# Minibinder mutants against a UspA domain-containing protein from Conifers II

Target sequence: MMEGVKGRRVLVAVDVSEQSMHALKWAVDNLQLSSADTLILCHAKRLPAAYEGLGGPGFLLTPEVSLSLEKYVDRIAEDVMNKAREICSGSQVKVEEEIVKGDARESLCEAVQKFEADFLVIGSHGYGTIKRSFLGSVSDYCAHHAKCPVLIVKKPHHH

Starting binder: MKEPIVSTELLEKLLEHFDVVAIYRYKDGSVSLILLYNGPLAQFNEALEKMREGRKLEPATKYDPARGRKMFQSTADTLEEAKAFAERAIAAL

Computed backbone of the complex, before any changes:
Amino acid sequence: MMEGVKGRRVLVAVDVSEQSMHALKWAVDNLQLSSADTLILCHAKRLPAAYEGLGGPGFLLTPEVSLSLEKYVDRIAEDVMNKAREICSGSQVKVEEEIVKGDARESLCEAVQKFEADFLVIGSHGYGTIKRSFLGSVSDYCAHHAKCPVLIVKKPHHH
Amino acid sequence: MKEPIVSTELLEKLLEHFDVVAIYRYKDGSVSLILLYNGPLAQFNEALEKMREGRKLEPATKYDPARGRKMFQSTADTLEEAKAFAERAIAAL
């Protein structure tokens, strides 16, 4: 049993998916977050796979294409944070917004330590997840590698 | 090169039955496991009775009516004990 009134630092992985936004809302509604706590909204910003594999040896990314891809990725990150901010707007918790670069699996696990998170909240599925399983590759990876407790939150199926 | 806390197969099985799964292995090798059940209270209570066969459950393994929370919690000394607890919870449901 925990004693004292030490604030908690809760890192929540957010992306464009409904599953990540559900996990964030669950955290806000269920973790009894107070003004002593900090909710860290963390988005892994990654260039599309097309950026890395735009054709074979004869294909080149021009500065114009590279800039356009970066602007697209930045706009996605802004949209994610806007949506996440709305979900947090009714809570007294302190909110920090952090964008990390790279593959979400490694970036989120590293973010836990970098931002001194006490635990990580992540949706069971996320962006680019195969929809036929309950567990996405990012949540699976974090459950196995993160250096803090990982709470995997499943969005209930509709019916 | 760290060994996984639990297998991907077990995580998927847990997510079939629980809306929230939390797992952590501490430096001393002990494992904390929290599973939030989203099904009927009667089924949860029946599962708890099955799981109490000669073994005391942690105080947090209970229904909390103030929060509507049906929770299975284990702090096990080893990963194998945590895995066994998880499988017992699934089997009891």
């Amino acid at each position: 049993m925990m004693e004292g009134v030490k604030g908690r630092r809760v890192l929540v992985a957010v992306d464009v998916s409904e599953q990540s936004m559900h996990a964030l809302k669950w955290a806000v509604d269920n973790l009894q977050l107070s003004s002593a706590d900090t909710l860290i909204l963390c988005h892994a910003k990654r260039l599309p796979a097309a950026y890395e594999g735009l054709g074979g040896p004869g294909f080149l990314l021009t500065p114009e294409v590279s800039l356009s891809l970066e602007k697209y990725v930045d706009r996605i990150a802004e949209d994610v944070m806007n949506k996440a901010r709305e979900i947090c707007s009714g809570s007294q918790v302190k909110v920090e917004e952090e964008i990390v670069k790279g593959d979400a699996r490694e970036s989120l696990c590293e973010a836990v330590q970098k931002f001194e998170a006490d635990f990580l909240v992540i949706g069971s599925h996320g962006y680019g997840t195969i929809k036929r399983s309950f567990l996405g590759s990012v949540s699976d990876y974090c459950a196995h590698h993160a250096k803090c407790p990982v709470l995997i939150v499943k969005k209930p199926h509709h019916h | 090169m760290k060994e996984p806390i639990v297998s991907t197969e077990l995580l998927e099985k847990l997510l079939e039955h629980f809306d929230v799964v939390a797992i952590y292995r501490y430096k001393d090798g002990s494992v904390s496991l929290i599973l939030l059940y989203n099904g009927p209270l009667a089924q949860f209570n029946e599962a708890l009775e099955k799981m109490r066969e000669g073994r005391k459950l942690e105080p947090a393994t209970k229904y909390d009516p103030a929060r509507g929370r049906k929770m299975f919690q284990s702090t096990a000394d080893t990963l194998e004990e945590a895995k066994a607890f998880a499988e017992r919870a699934i089997a009891a449901l």

All structures, and all judgments of whether a change helped or hurt binding, were computed rather than measured.

## Y24H/E58P

Y24H/E58P was predicted to stabilize binding and became the best design so far. On the binder's first strand, Tyr24 had packed against target Lys147, Cys148 and Pro149; the smaller His24 kept only the latter two. Binder loop position 58 made no steady target contact as either residue. Proline can stiffen a loop, but the contacts did not explain the gain.

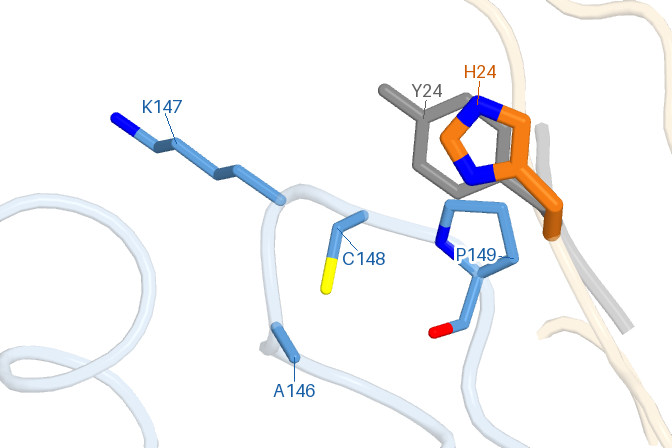
Y24H beside target Lys147, Cys148 and Pro149, with the old side chain gray, the new one orange and target residues blue. The close-ups each come from a single predicted structure, whose polar contacts are dashed; the text goes by what most predictions agree on, which may be fewer bonds.

## N45Q/R69I

With N45Q/R69I, predicted affinity decreased relative to the best design so far. Binder Arg69, on the fourth strand, had packed against target Asn30 and hydrogen-bonded to its backbone. Isoleucine cannot donate that side-chain bond and only grazed Asn30, a plausible cause of the decline. Position 45, in the binder's second helix, stayed unengaged. New contacts from binder Leu36 to target Trp26 and binder Arg67 to target Gln32 did not compensate.

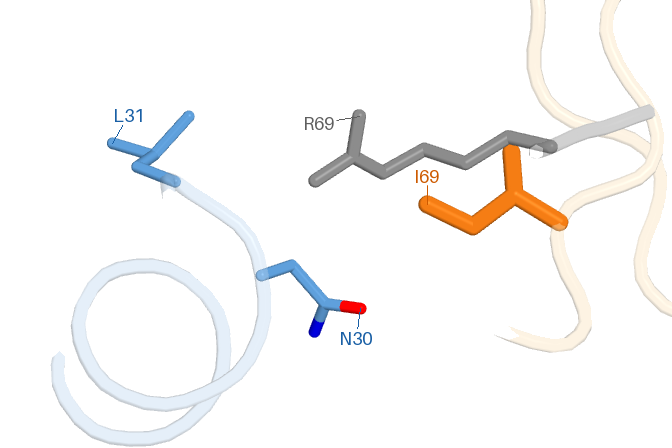
R69I near target Asn30 and Leu31.

## M1Y/T8D/E16G

M1Y/T8D/E16G brought a steep decline in expected affinity, and the binder could not be placed reliably. Its Met1 had packed on target His145, Thr8 had hydrogen-bonded to target Asp140, and Glu16 had rested on target Phe134. Asp8 would face a like charge, while Gly16 could loosen the first helix; either might have contributed.

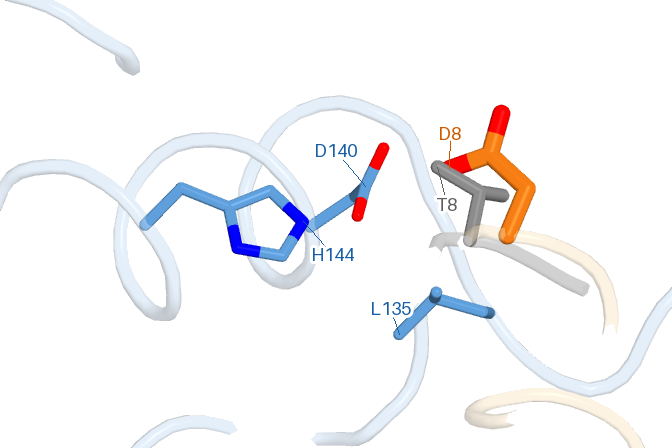
T8D laid onto the earlier pose, near target Leu135, Asp140 and His144.

## V6A/F18W/A22P

V6A/F18W/A22P was computed to be strongly destabilizing for binding, leaving the pose uncertain. In the binder's loops, Val6 had made a backbone hydrogen bond to target His144 and Phe18 had brushed target Lys154. Binder Ala22 had packed on target Leu151, between residues that paired with the target's strand. Proline lacks an amide hydrogen and may have distorted this sheet, though it was not tested alone.

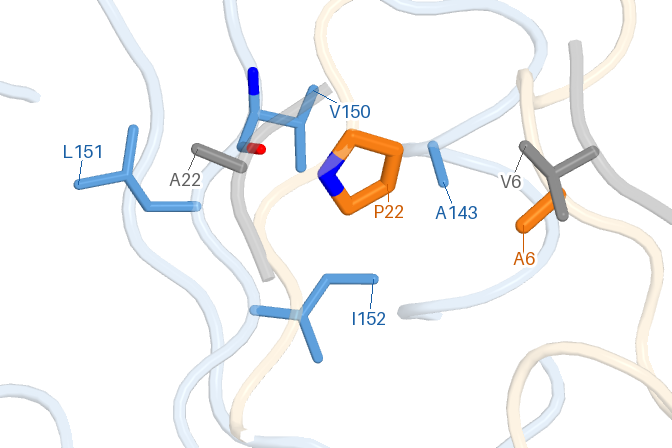
A22P and V6A laid onto the earlier pose, with target Ala143, Val150, Leu151 and Ile152.

## E12W/I23L

Modelled affinity fell sharply for E12W/I23L, which had no dependable docking position. Binder Glu12 had packed from the first helix onto target Leu135, and binder Ile23 had shared a backbone hydrogen bond with target Val150. Tryptophan may have crowded the target loop, and leucine favors strands less than isoleucine does.

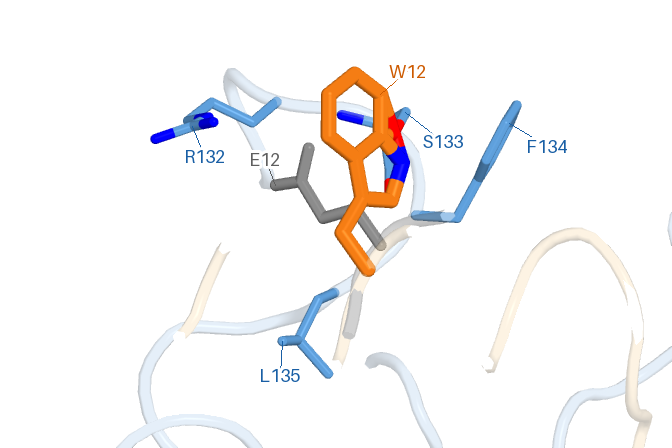
E12W beside target Arg132, Ser133, Phe134 and Leu135.

## E16I/L36V

E16I/L36V gave a predicted decline from the best design so far. Binder Ile16 kept the packing on target Phe134 and added a backbone hydrogen bond to target Lys154. On the binder's second strand, the shorter Val36 lost leucine's faint contact with target Trp26. These small shifts did not clearly account for the result.

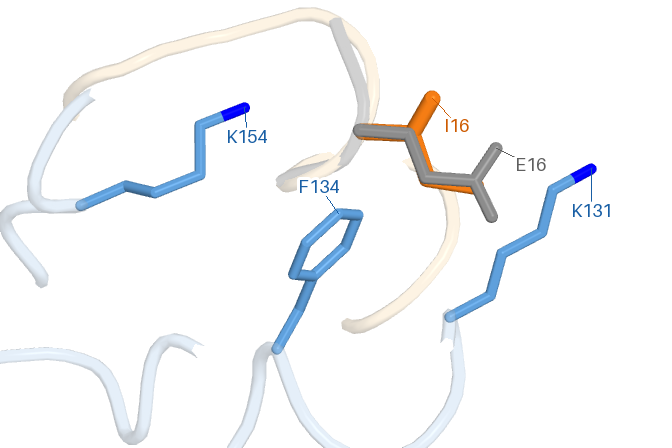
E16I near target Lys131, Phe134 and Lys154.

## E12L/E16S/H24F

The prediction for E12L/E16S/H24F was heavily destabilizing, with no trustworthy bound arrangement. The binder's two glutamates had packed on target Leu135 and Phe134, and its His24 on target Cys148 and Pro149. Since the similar tyrosine had been accommodated at 24, suspicion fell more on the helix replacements, which removed two charges and introduced helix-weakening serine.

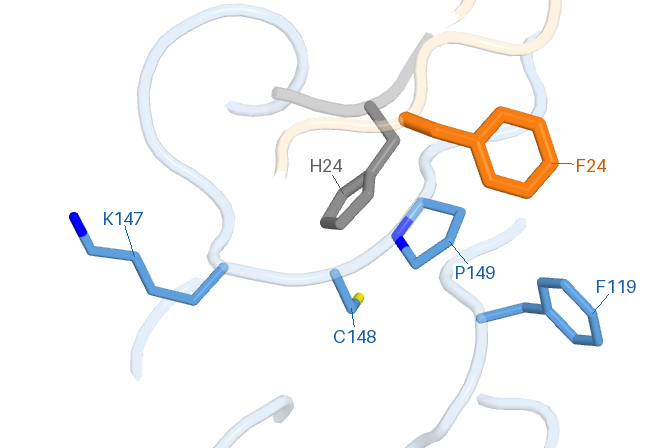
H24F with target Phe119, Lys147, Cys148 and Pro149.

## L11A/E16L

For L11A/E16L, computed affinity dropped far below that of the best design so far, and the placement became unreliable. Binder Leu11 had packed against target Leu135, and alanine would shrink that hydrophobic contact. Leucine at binder position 16 could in principle still cover target Phe134, making Ala11 the likelier liability.

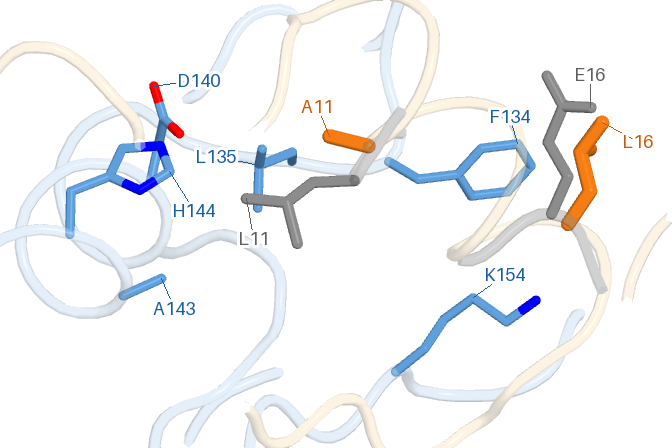
L11A and E16L laid onto the earlier pose, near target Phe134, Leu135, His144 and Lys154.

## P4V/I23Y

Expected affinity declined with P4V/I23Y. Binder Pro4 had packed on target His144, whereas Val4 made no lasting contact, perhaps because the loop became more flexible. Binder Tyr23 preserved the backbone bond to target Val150, so strand pairing could survive a large side chain here. Binder Glu12 also gained packing on target Ser133.

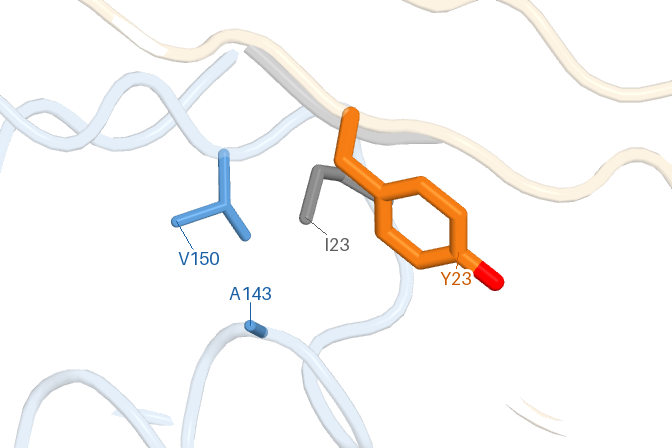
I23Y beside target Ala143 and Val150.

## E16D/I23R

E16D/I23R was predicted to destabilize binding severely, and no convincing pose emerged. Aspartate is shorter and less helix-friendly than the binder Glu16 that had reached target Phe134. Arginine at binder position 23, which had paired with target Val150, would bring a charge to a largely nonpolar spot. Their effects could not be separated.

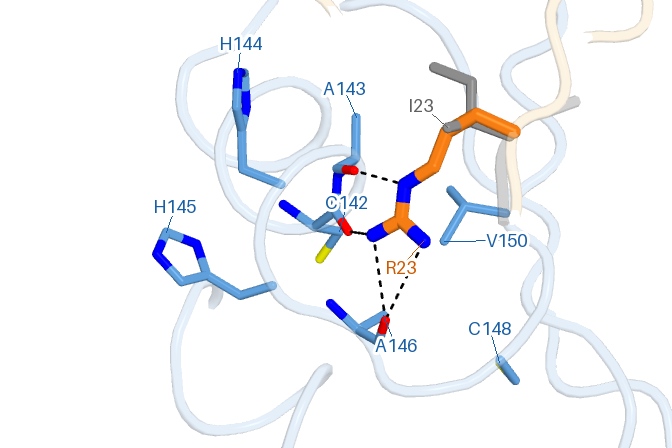
I23R near target Ala143, His144, Cys148 and Val150.

## I5V/L11G

I5V/L11G greatly decreased modelled affinity and left the binder's position unresolved. Binder Ile5 had only skimmed target Ala143 and His144, so valine seemed a mild replacement. Gly11 removed the side chain that had packed on target Leu135 and probably weakened the helix, consistent with the earlier Ala11 mutant.

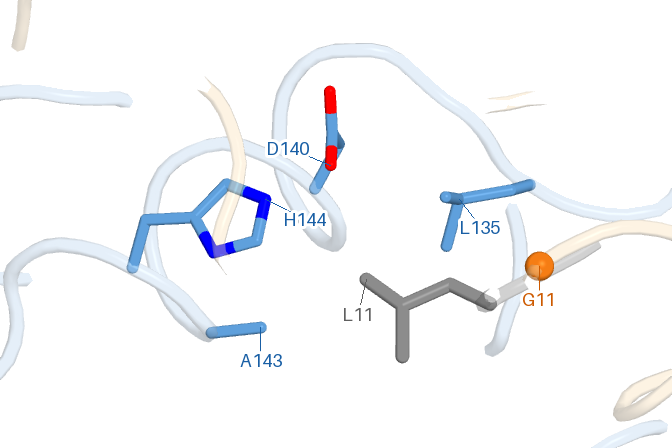
L11G laid onto the earlier pose, with target Leu135, Asp140, Ala143 and His144.

## E12D/L15G

A large decline was computed for E12D/L15G, whose docking was uncertain. Binder Leu15 had packed against target Phe134, Leu135 and Ile152, with a backbone hydrogen bond to target Lys154. Glycine would leave that hydrophobic patch uncovered, the likeliest explanation, although Asp12 also shortened the binder side chain that had met Leu135.

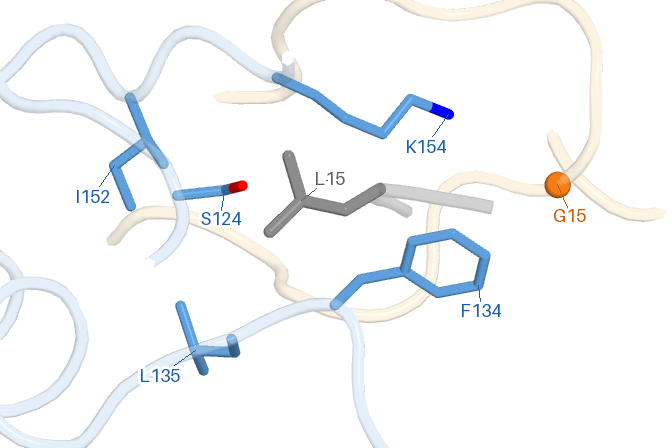
L15G laid onto the earlier pose, among target Ser124, Phe134, Leu135, Ile152 and Lys154.

## H24I/N45Q/K83R

H24I/N45Q/K83R was predicted to be strongly stabilizing for binding and became the best design so far. Binder Ile24, a hydrophobic residue suited to strands, kept the packing on target Cys148 and Pro149. Where binder Asn45 had been unengaged, the longer Gln45 hydrogen-bonded to target Arg8 and the Asn30 backbone and packed on Leu31 and Gln32. Position 83, in the binder's third helix, stayed out of the interface.

Binder Ile23 also gained packing on target Ala143 and Val150, and binder Glu16 a backbone bond to target Lys154. Gln45 had made no steady contact in N45Q/R69I, so its engagement apparently depended on context, possibly on Ile24 or the retained Arg69.

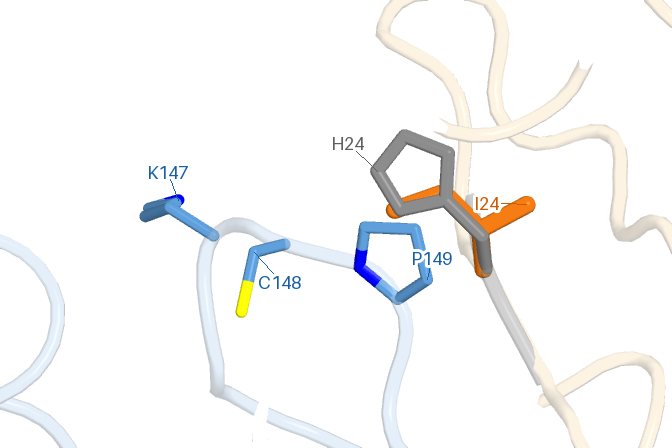
H24I beside target Lys147, Cys148 and Pro149.

## S7N/I24R/Q45N

With S7N/I24R/Q45N, expected affinity fell far below that of the best design so far. Binder Asn45 lost all of glutamine's contacts, and Arg24 kept target Pro149 but lost Cys148. Binder loop position 7 still only brushed target His144. Packing disappeared between binder Ile23, Pro40 and Phe44 and target Val150, Asn30 and Trp26, respectively, while binder Arg69 approached the like-charged target Arg8. The interface seemed to have loosened broadly.

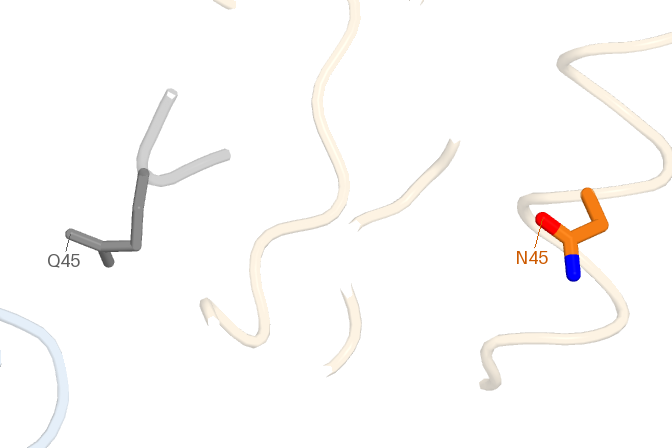
Q45N with the old binder laid onto the new pose, and no target residue close enough to draw.

## T8S/I23V/Q45N

T8S/I23V/Q45N showed a marked decline in predicted affinity. Binder Ser8 and Val23 kept their hydrogen bonds to target Asp140 and Val150, but each, a methyl group smaller, lost its packing. Binder Asn45 again disengaged, and binder Ile24, Pro40 and Phe44 lost contact with target Cys148, Asn30 and Trp26, respectively. New contacts from binder Glu12 to target residues 133–135 did not compensate. Both Q45N mutants thus pointed toward glutamine's reach, though neither isolated it.

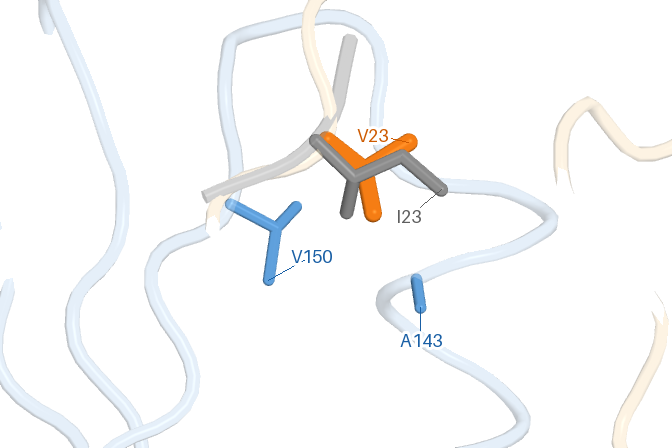
I23V beside target Ala143 and Val150.

## T8Y/F18E

T8Y/F18E was computed to destabilize binding greatly, without a credible pose. Binder Thr8 had both packed on and hydrogen-bonded to target Asp140, and tyrosine was probably too long to do the same. Binder Phe18 had hardly reached target Lys154, but replacing its ring with a charge might have disturbed the binder's own fold.

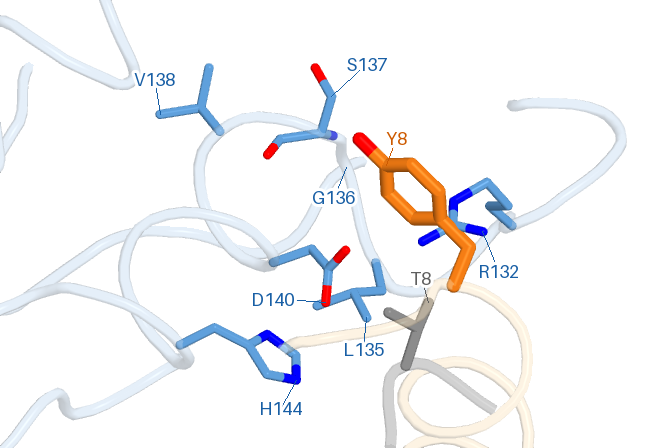
T8Y laid onto the earlier pose, near target Arg132, Leu135, Asp140 and His144.

## The resulting design and what the target favored

The best design overall carried Y24I/N45Q/E58P/K83R. It had a confidently modelled interface and was predicted to bind far better than the starting binder.

Final sequence: MKEPIVSTELLEKLLEHFDVVAIIRYKDGSVSLILLYNGPLAQFQEALEKMREGRKLPPATKYDPARGRKMFQSTADTLEEARAFAERAIAAL

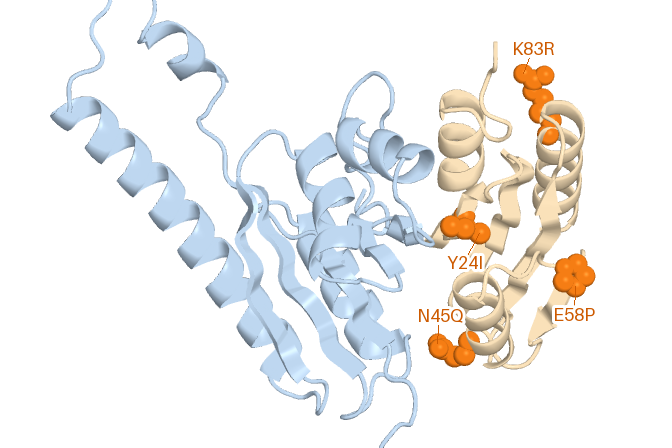
The whole final complex, with the target pale blue, the binder pale orange and side chains that differ from the start as orange spheres.

The predictions favored a binder strand pairing through Asp19, Val21 and Ile23 with target Lys154, Ile152 and Val150. Along it, binder Val20 covered target Trp26 and Val153, Ala22 met Leu151, and isoleucines at 23 and 24 supplied nonpolar packing on target Ala143 and residues 148–150.

In the binder's first helix, the models favored leucines at 11 and 15 and long glutamates at 12 and 16 around the target's Phe134–Leu135 loop. Small, polar Thr8 suited target Asp140, with binder Pro4 against target His144.

The binder's second helix was best served by a long, neutral amide at 45, reaching target Arg8 and Asn30. Alongside it, binder Phe44 packed on target Trp26, Leu48 on Phe119 and Leu151, and Met51 on Pro149, while binder Arg52 formed a salt bridge with target Asp118.

Although these replacements were never tested singly, the predictions argued against shrinking binder positions 11, 15 or 45, placing glycine in the first helix or proline in the pairing strand, putting acid or bulk at 8 or charge at 23 or 24, and making Arg69 nonpolar.